A minibinder against a rhodanese-related sulfurtransferase from Pseudonocardia

Target sequence: MLNARATLLSPAEAAELVARDEAYLIDIRGAAAREEHGVVPAATVVDRNRLDRTFGRDSAERLDVAADPAKRVIVFCSSERGSGPVAERIARLGYPNVSHIEGGFAGWRAAELPTDAP

Starting binder: NEEEEVEALIQFYDRLEHKFDNRFRQYKARSNGGNPEEFKIIWKELKEEIDRRFDKEEERLRRAR

Structure prediction before any mutation:
Amino acid sequence: MLNARATLLSPAEAAELVARDEAYLIDIRGAAAREEHGVVPAATVVDRNRLDRTFGRDSAERLDVAADPAKRVIVFCSSERGSGPVAERIARLGYPNVSHIEGGFAGWRAAELPTDAP
Amino acid sequence: NEEEEVEALIQFYDRLEHKFDNRFRQYKARSNGGNPEEFKIIWKELKEEIDRRFDKEEERLRRAR
Repeated sequence: MLNARATLLSPAEAAELVARDEAYLIDIRGAAAREEHGVVPAATVVDRNRLDRTFGRDSAERLDVAADPAKRVIVFCSSERGSGPVAERIARLGYPNVSHIEGGFAGWRAAELPTDAP
Repeated sequence: NEEEEVEALIQFYDRLEHKFDNRFRQYKARSNGGNPEEFKIIWKELKEEIDRRFDKEEERLRRAR
């Protein structure tokens, strides 16, 4: 079926999965956003313009967060509009369980989930 | 095709993020930083503009098929 968009999770749902070690949390924001607004300490930073290198099944640069393609990957950006296409591209690289976060970083922060100040 | 459309949207977001990050830094410089309530308003306005621009770009890509 048609609109195979990545699952949109609430920040609380995402945090629960990460706390139970059932998902990796991926920050795809640019450096300026992290420098200005802070970081999520549980998240791994990934360059959204090098997804083939990070997630490609044949990539020598594949990261540990991409080692098991069956484990859920949760991406977030400053806006869910930015994380949607990224999640879709990761799914097309062979990851059937990719999600992203409603409200992005702003939603995470509004839910009072852990962040480190800039 | 869909793969090209997804990549185009990622590149489009790159341009929007840089534009709005610069605009936001200029706002903070002028207002001497940091009333949290003003910050929420600025982010809300930027989010609405991002949503609006994404809707327009997605429609453009669909029409180009």

All structures and binding effects described here are predicted by computation, not measured.

1. D51R replaces an aspartate in binder helix 2 that grazes target R81. Against the starting design, the first incumbent, the mutant falls far behind in the prediction. It has no reliable docked position, possibly because the new positive charge repels R81.

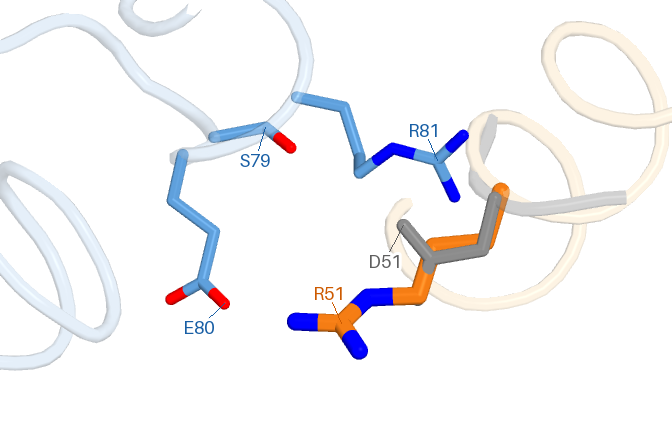
D51R laid onto the incumbent's pose near target S79, E80 and R81, with the old side chain gray, the new one orange and target residues blue. These views use one predicted model apiece and draw its polar contacts as dashes; the description keeps to bonds found in a majority of the models.

2. F54Q exchanges a helix 2 phenylalanine that rests against target R81. The edit is predicted to be severely damaging. No dependable complex emerges, suggesting that a polar amide cannot replace an aromatic face against the arginine.

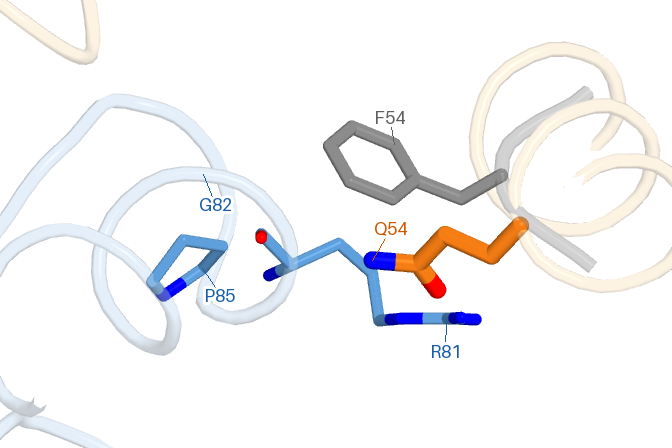
F54Q laid onto the incumbent's pose, with target R81, G82 and P85.

3. F54E puts an acid in place of the same ring beside target R81. The modelled interface deteriorates sharply, and the binder's placement becomes uncertain. Complementary charge apparently does not compensate for the lost nonpolar surface.

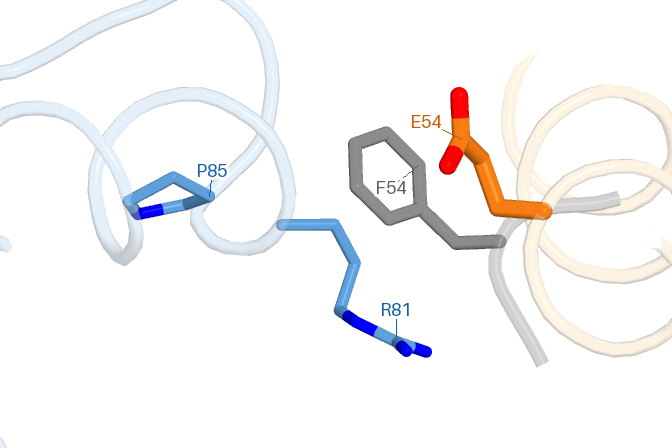
F54E laid onto the incumbent's pose, with target R81 and P85.

4. D51N converts the aspartate at the edge of target R81 to its amide. This mutant comes out far behind in the prediction, without a credible docking. Since asparagine keeps the size but not the charge, both edits at this position point to a need for the carboxylate.

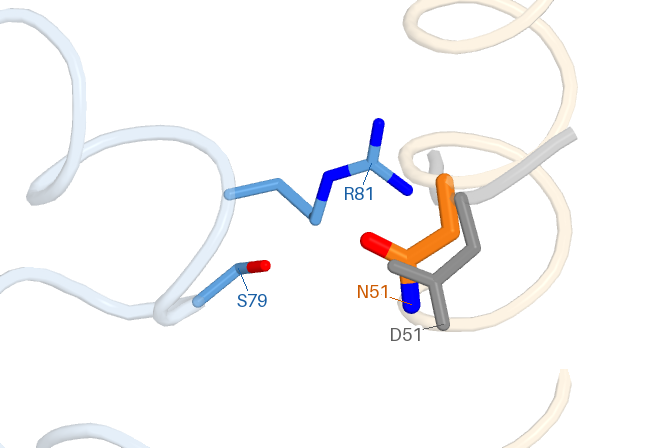
D51N laid onto the incumbent's pose, with target S79 and R81.

5. D21V changes a helix 1 aspartate lying against target A32. The modelled interface improves greatly, and the mutant becomes the incumbent. V21 meets target A32, A33 and E36, while binder E17, F20 and K47 gain contact with target A33, H37 and S79, respectively; binder E58 loses its salt bridge to target R81. Valine probably suits the alanine methyl groups and removes an unfavorable charge near E36.

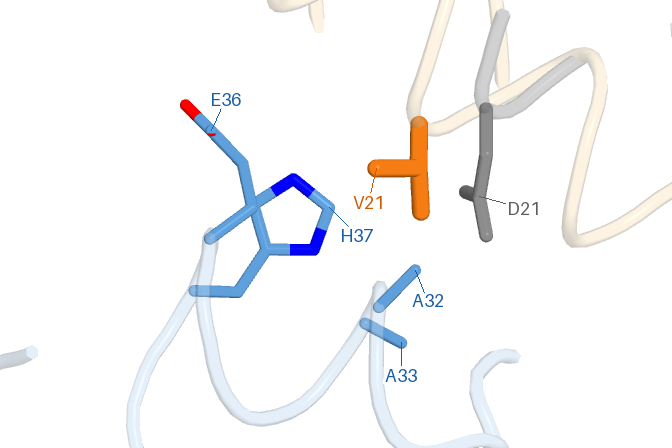
D21V with target A32, A33, E36 and H37.

6. L9K substitutes a helix 1 leucine in contact with target P85. The mutant comes out behind in the prediction. K9 still reaches P85 and binder D51 and E58 gain polar links to target R81, but binder Y13 and E17 lose hydrogen bonds to target S79 and S78. The proline ring likely favors a nonpolar neighbor.

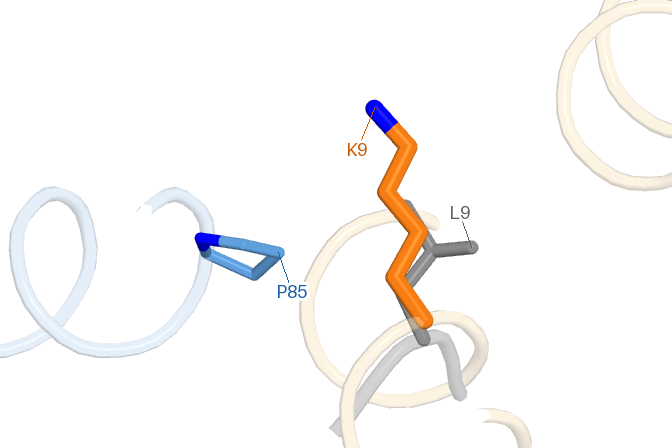
L9K with target P85.

7. V6I/D14S/K47L/F54D alters both helices. In the incumbent, V6 touches target P85 and E88, D14 pairs with target R48, K47 lies against target S79 and A106, and F54 covers target R81 and P85. The combination is predicted to be highly damaging and yields no trustworthy pose. Losing F54 is a plausible cause given mutants 2 and 3, but the edits cannot be separated.

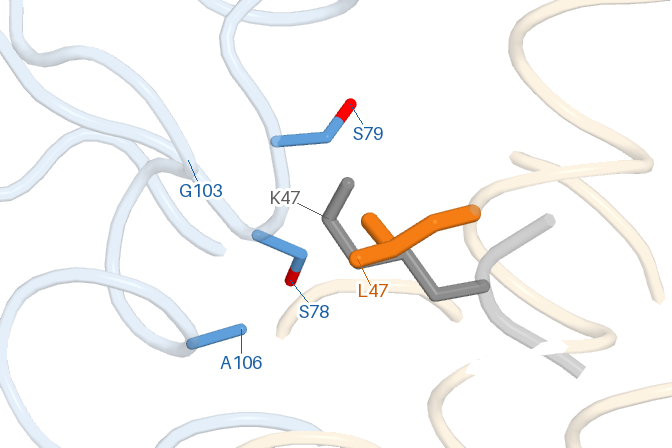
K47L laid onto the incumbent's pose, with target S78, S79, G103 and A106.

8. W43Y shrinks a helix 2 aromatic residue that contacts target F105 and A106. The edit is predicted to be advantageous and is carried forward. Y43 keeps A106 and trades F105 for target H37, although binder Y13 loses a hydrogen bond to target S79. The smaller ring may fit better between H37 and A106.

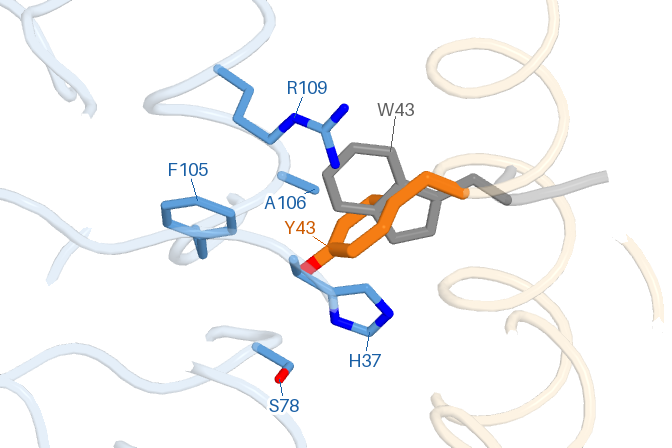
W43Y with target H37, S78, F105, A106 and R109.

9. F24Y adds a hydroxyl to the helix 1 ring lying against target E36 and H37. The prediction is essentially unchanged, so the incumbent stays. Y24 keeps the same partners, suggesting that either ring serves. Elsewhere, binder Y13 regains its hydrogen bond to target S79 and binder D14 loses one to target N49.

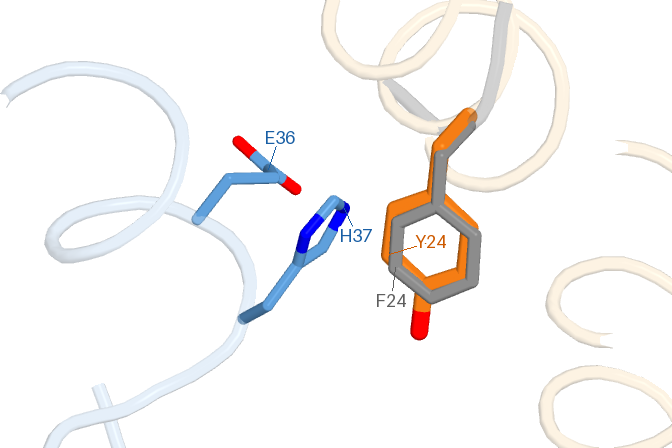
F24Y with target E36 and H37.

10. L9P/I10S/E17A/Y43F replaces binder L9, which touches target P85; I10, which touches target R48, P85 and V86; E17, which forms a salt bridge with target R48 and hydrogen bonds with target S78 and the G30 backbone; and Y43, beside target H37 and A106. The mutant lands far behind in the prediction, with no convincing placement. Proline may disrupt helix 1, and serine and alanine would forfeit packing and polar bonds, but no edit can be singled out.

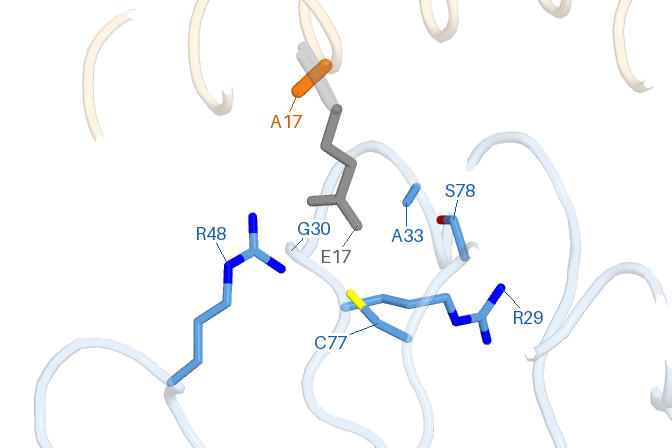
E17A laid onto the incumbent's pose, with target R29, G30, A33, R48, C77 and S78.

11. D14E lengthens a helix 1 acid that forms a salt bridge with target R48 and a hydrogen bond with target N49. The modelled interface deteriorates severely. E14 retains R48 but bonds to the target G30 backbone instead of N49, and the pose shifts. Binder L9 and I10 leave target P85, and binder E7 switches from target R89 to R48. The extra methylene seems to push the helix out of register.

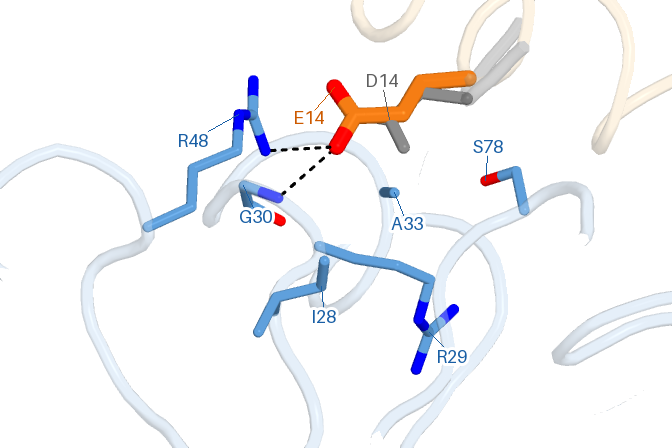
D14E with the old binder laid onto the new pose, showing target R29, G30, R48 and S78.

12. V6I enlarges a helix 1 valine touching target P85 and E88. The edit is predicted to be tolerated, with no real gain, and is not kept. I6 also reaches target R92, but this extra contact appears to add little.

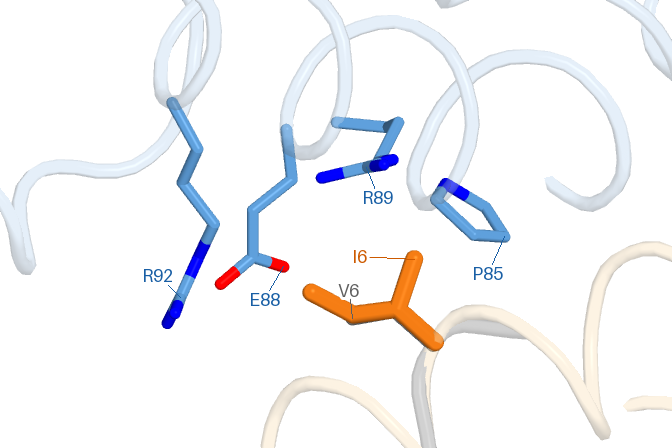
V6I with target P85, E88, R89 and R92.

13. Y43N replaces the binder ring between target H37 and A106 with a short amide. The predicted damage is large. N43 makes no lasting target contact, binder F20 loses target H37 and S78, and binder K47 loses target S79. An aromatic ring here probably both fills the site and supports neighboring contacts.

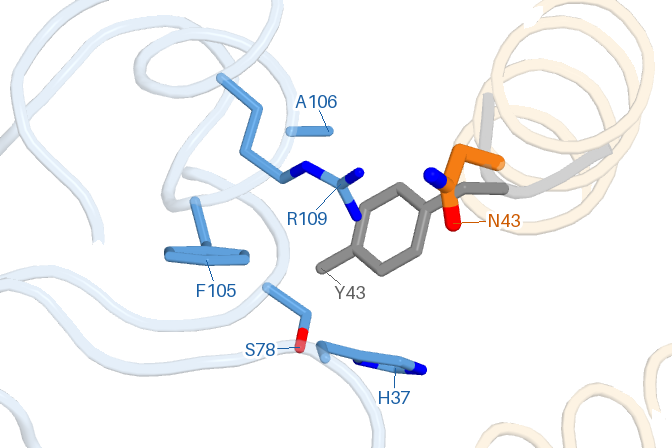
Y43N with target H37, S78, F105, A106 and R109.

14. E2K reverses the charge of a residue near the binder's N terminus that only brushes target R92. The mutant comes out level in the prediction and is not adopted. K2 sits near the like charge of R92 without evident cost, perhaps because the helix end is exposed to solvent.

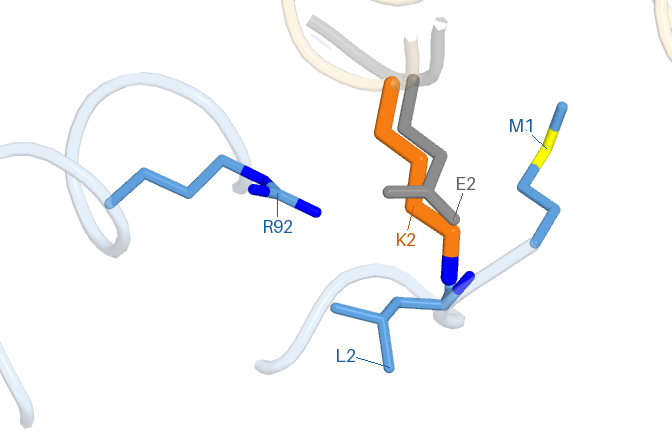
E2K with target M1, L2 and R92.

15. E3I replaces the next binder glutamate, also in marginal contact with target R92. The modelled interface neither improves nor deteriorates appreciably, and the incumbent remains. I3 lies against target R89 and R92, and binder V6 gains target L2 and R89, while binder E17 loses its hydrogen bond to target S78. These changes may offset one another.

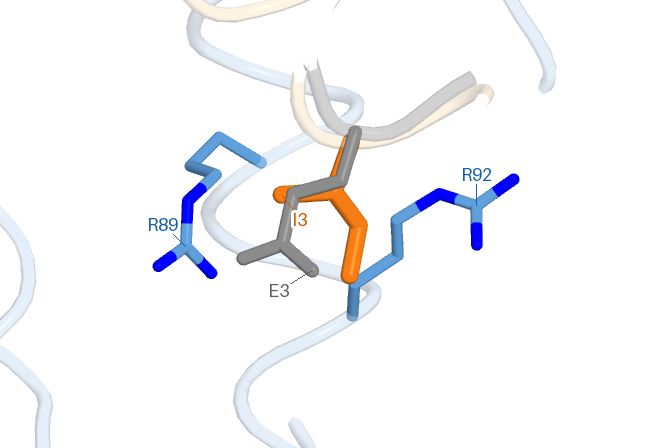
E3I with target R89 and R92.

16. V6I/F24Y/K47T/I50S changes binder V6, next to target P85 and E88; F24, next to target E36 and H37; K47, against target S79, G103 and A106; and I50, which has no persistent target contact in the incumbent. The mutant comes out ahead in the prediction, and all four edits are retained. I6 adds target R89 and R92, Y24 keeps its partners, T47 only skims target S78, and S50 stays clear of the target. Binder Y13 regains a hydrogen bond to target S79, and binder D14 adds packing against target R48. Because V6I and F24Y were each neutral alone, the gain may come from the smaller helix 2 side chains or from the combination.

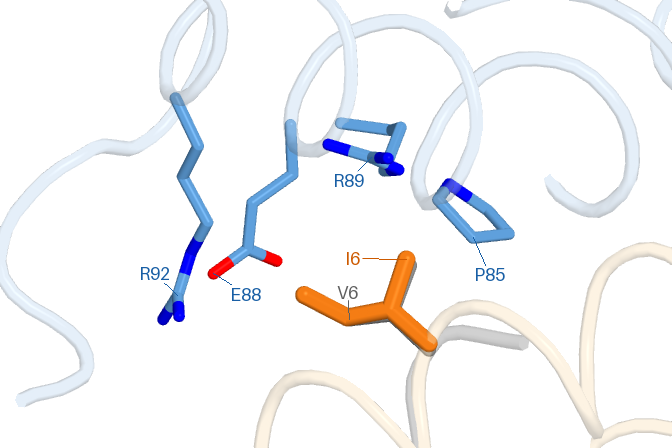
V6I with target P85, E88, R89 and R92.

17. K44R exchanges a helix 2 lysine that makes no sustained target contact. The prediction hardly moves, and the incumbent stands. R44 likewise stays off the target, which probably explains the indifference.

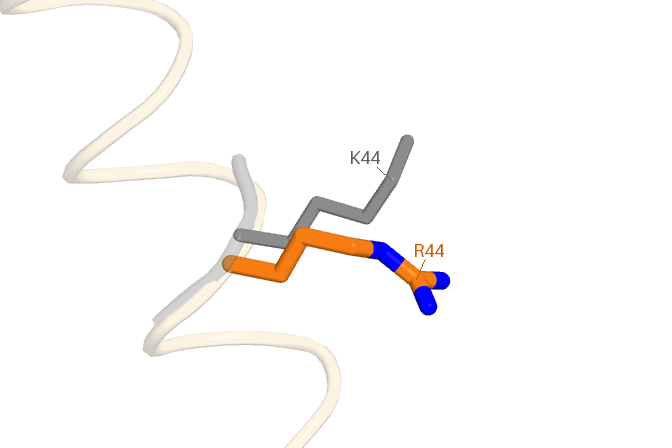
K44R, with no target residue near enough to be drawn.

The best design is mutant 16, which carries V6I/D21V/F24Y/W43Y/K47T/I50S. It comes out far ahead of the starting binder in the prediction, and its interface is modelled with confidence.

Final binder: NEEEEIEALIQFYDRLEHKFVNRYRQYKARSNGGNPEEFKIIYKELTEESDRRFDKEEERLRRAR

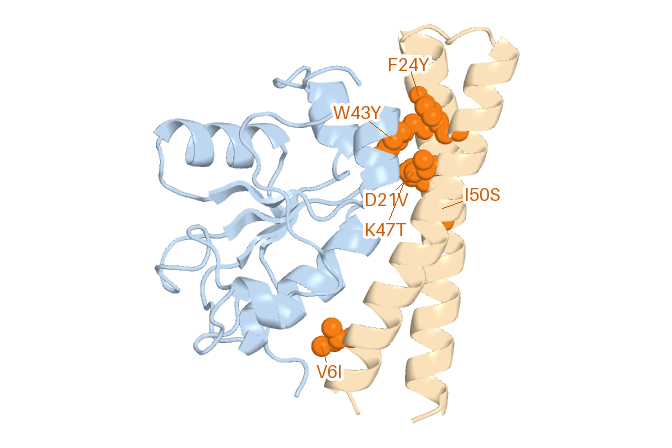
The final complex, with the target pale blue, the binder pale orange and the side chains that differ from the start as orange spheres.

Along binder helix 1, the predictions favor nonpolar side chains at 6, 9 and 10 around target P85, and valine rather than aspartate at 21 against target A32 and A33. Between them, binder Y13 bonds to target S79, while binder D14 and E17 pair with target R48; position 14 favors the shorter acid. Binder F20 and either phenylalanine or tyrosine at 24 meet target H37. Binder I10, Y13, E17 and F20 were never varied alone, so their roles are inferred from contacts.

On binder helix 2, the predictions favor tyrosine at 43 between target H37 and A106, and aspartate at 51 with phenylalanine at 54 around target R81. Small polar residues at 47 and 50 are compatible with the best design, while positions 2, 3 and 44 accept the substitutions tried. The changes predicted to weaken binding, and so best avoided, are lysine at 9, glutamate at 14, loss of the charge at 51, and replacement of the ring at 43 or 54 with a nonaromatic polar side chain.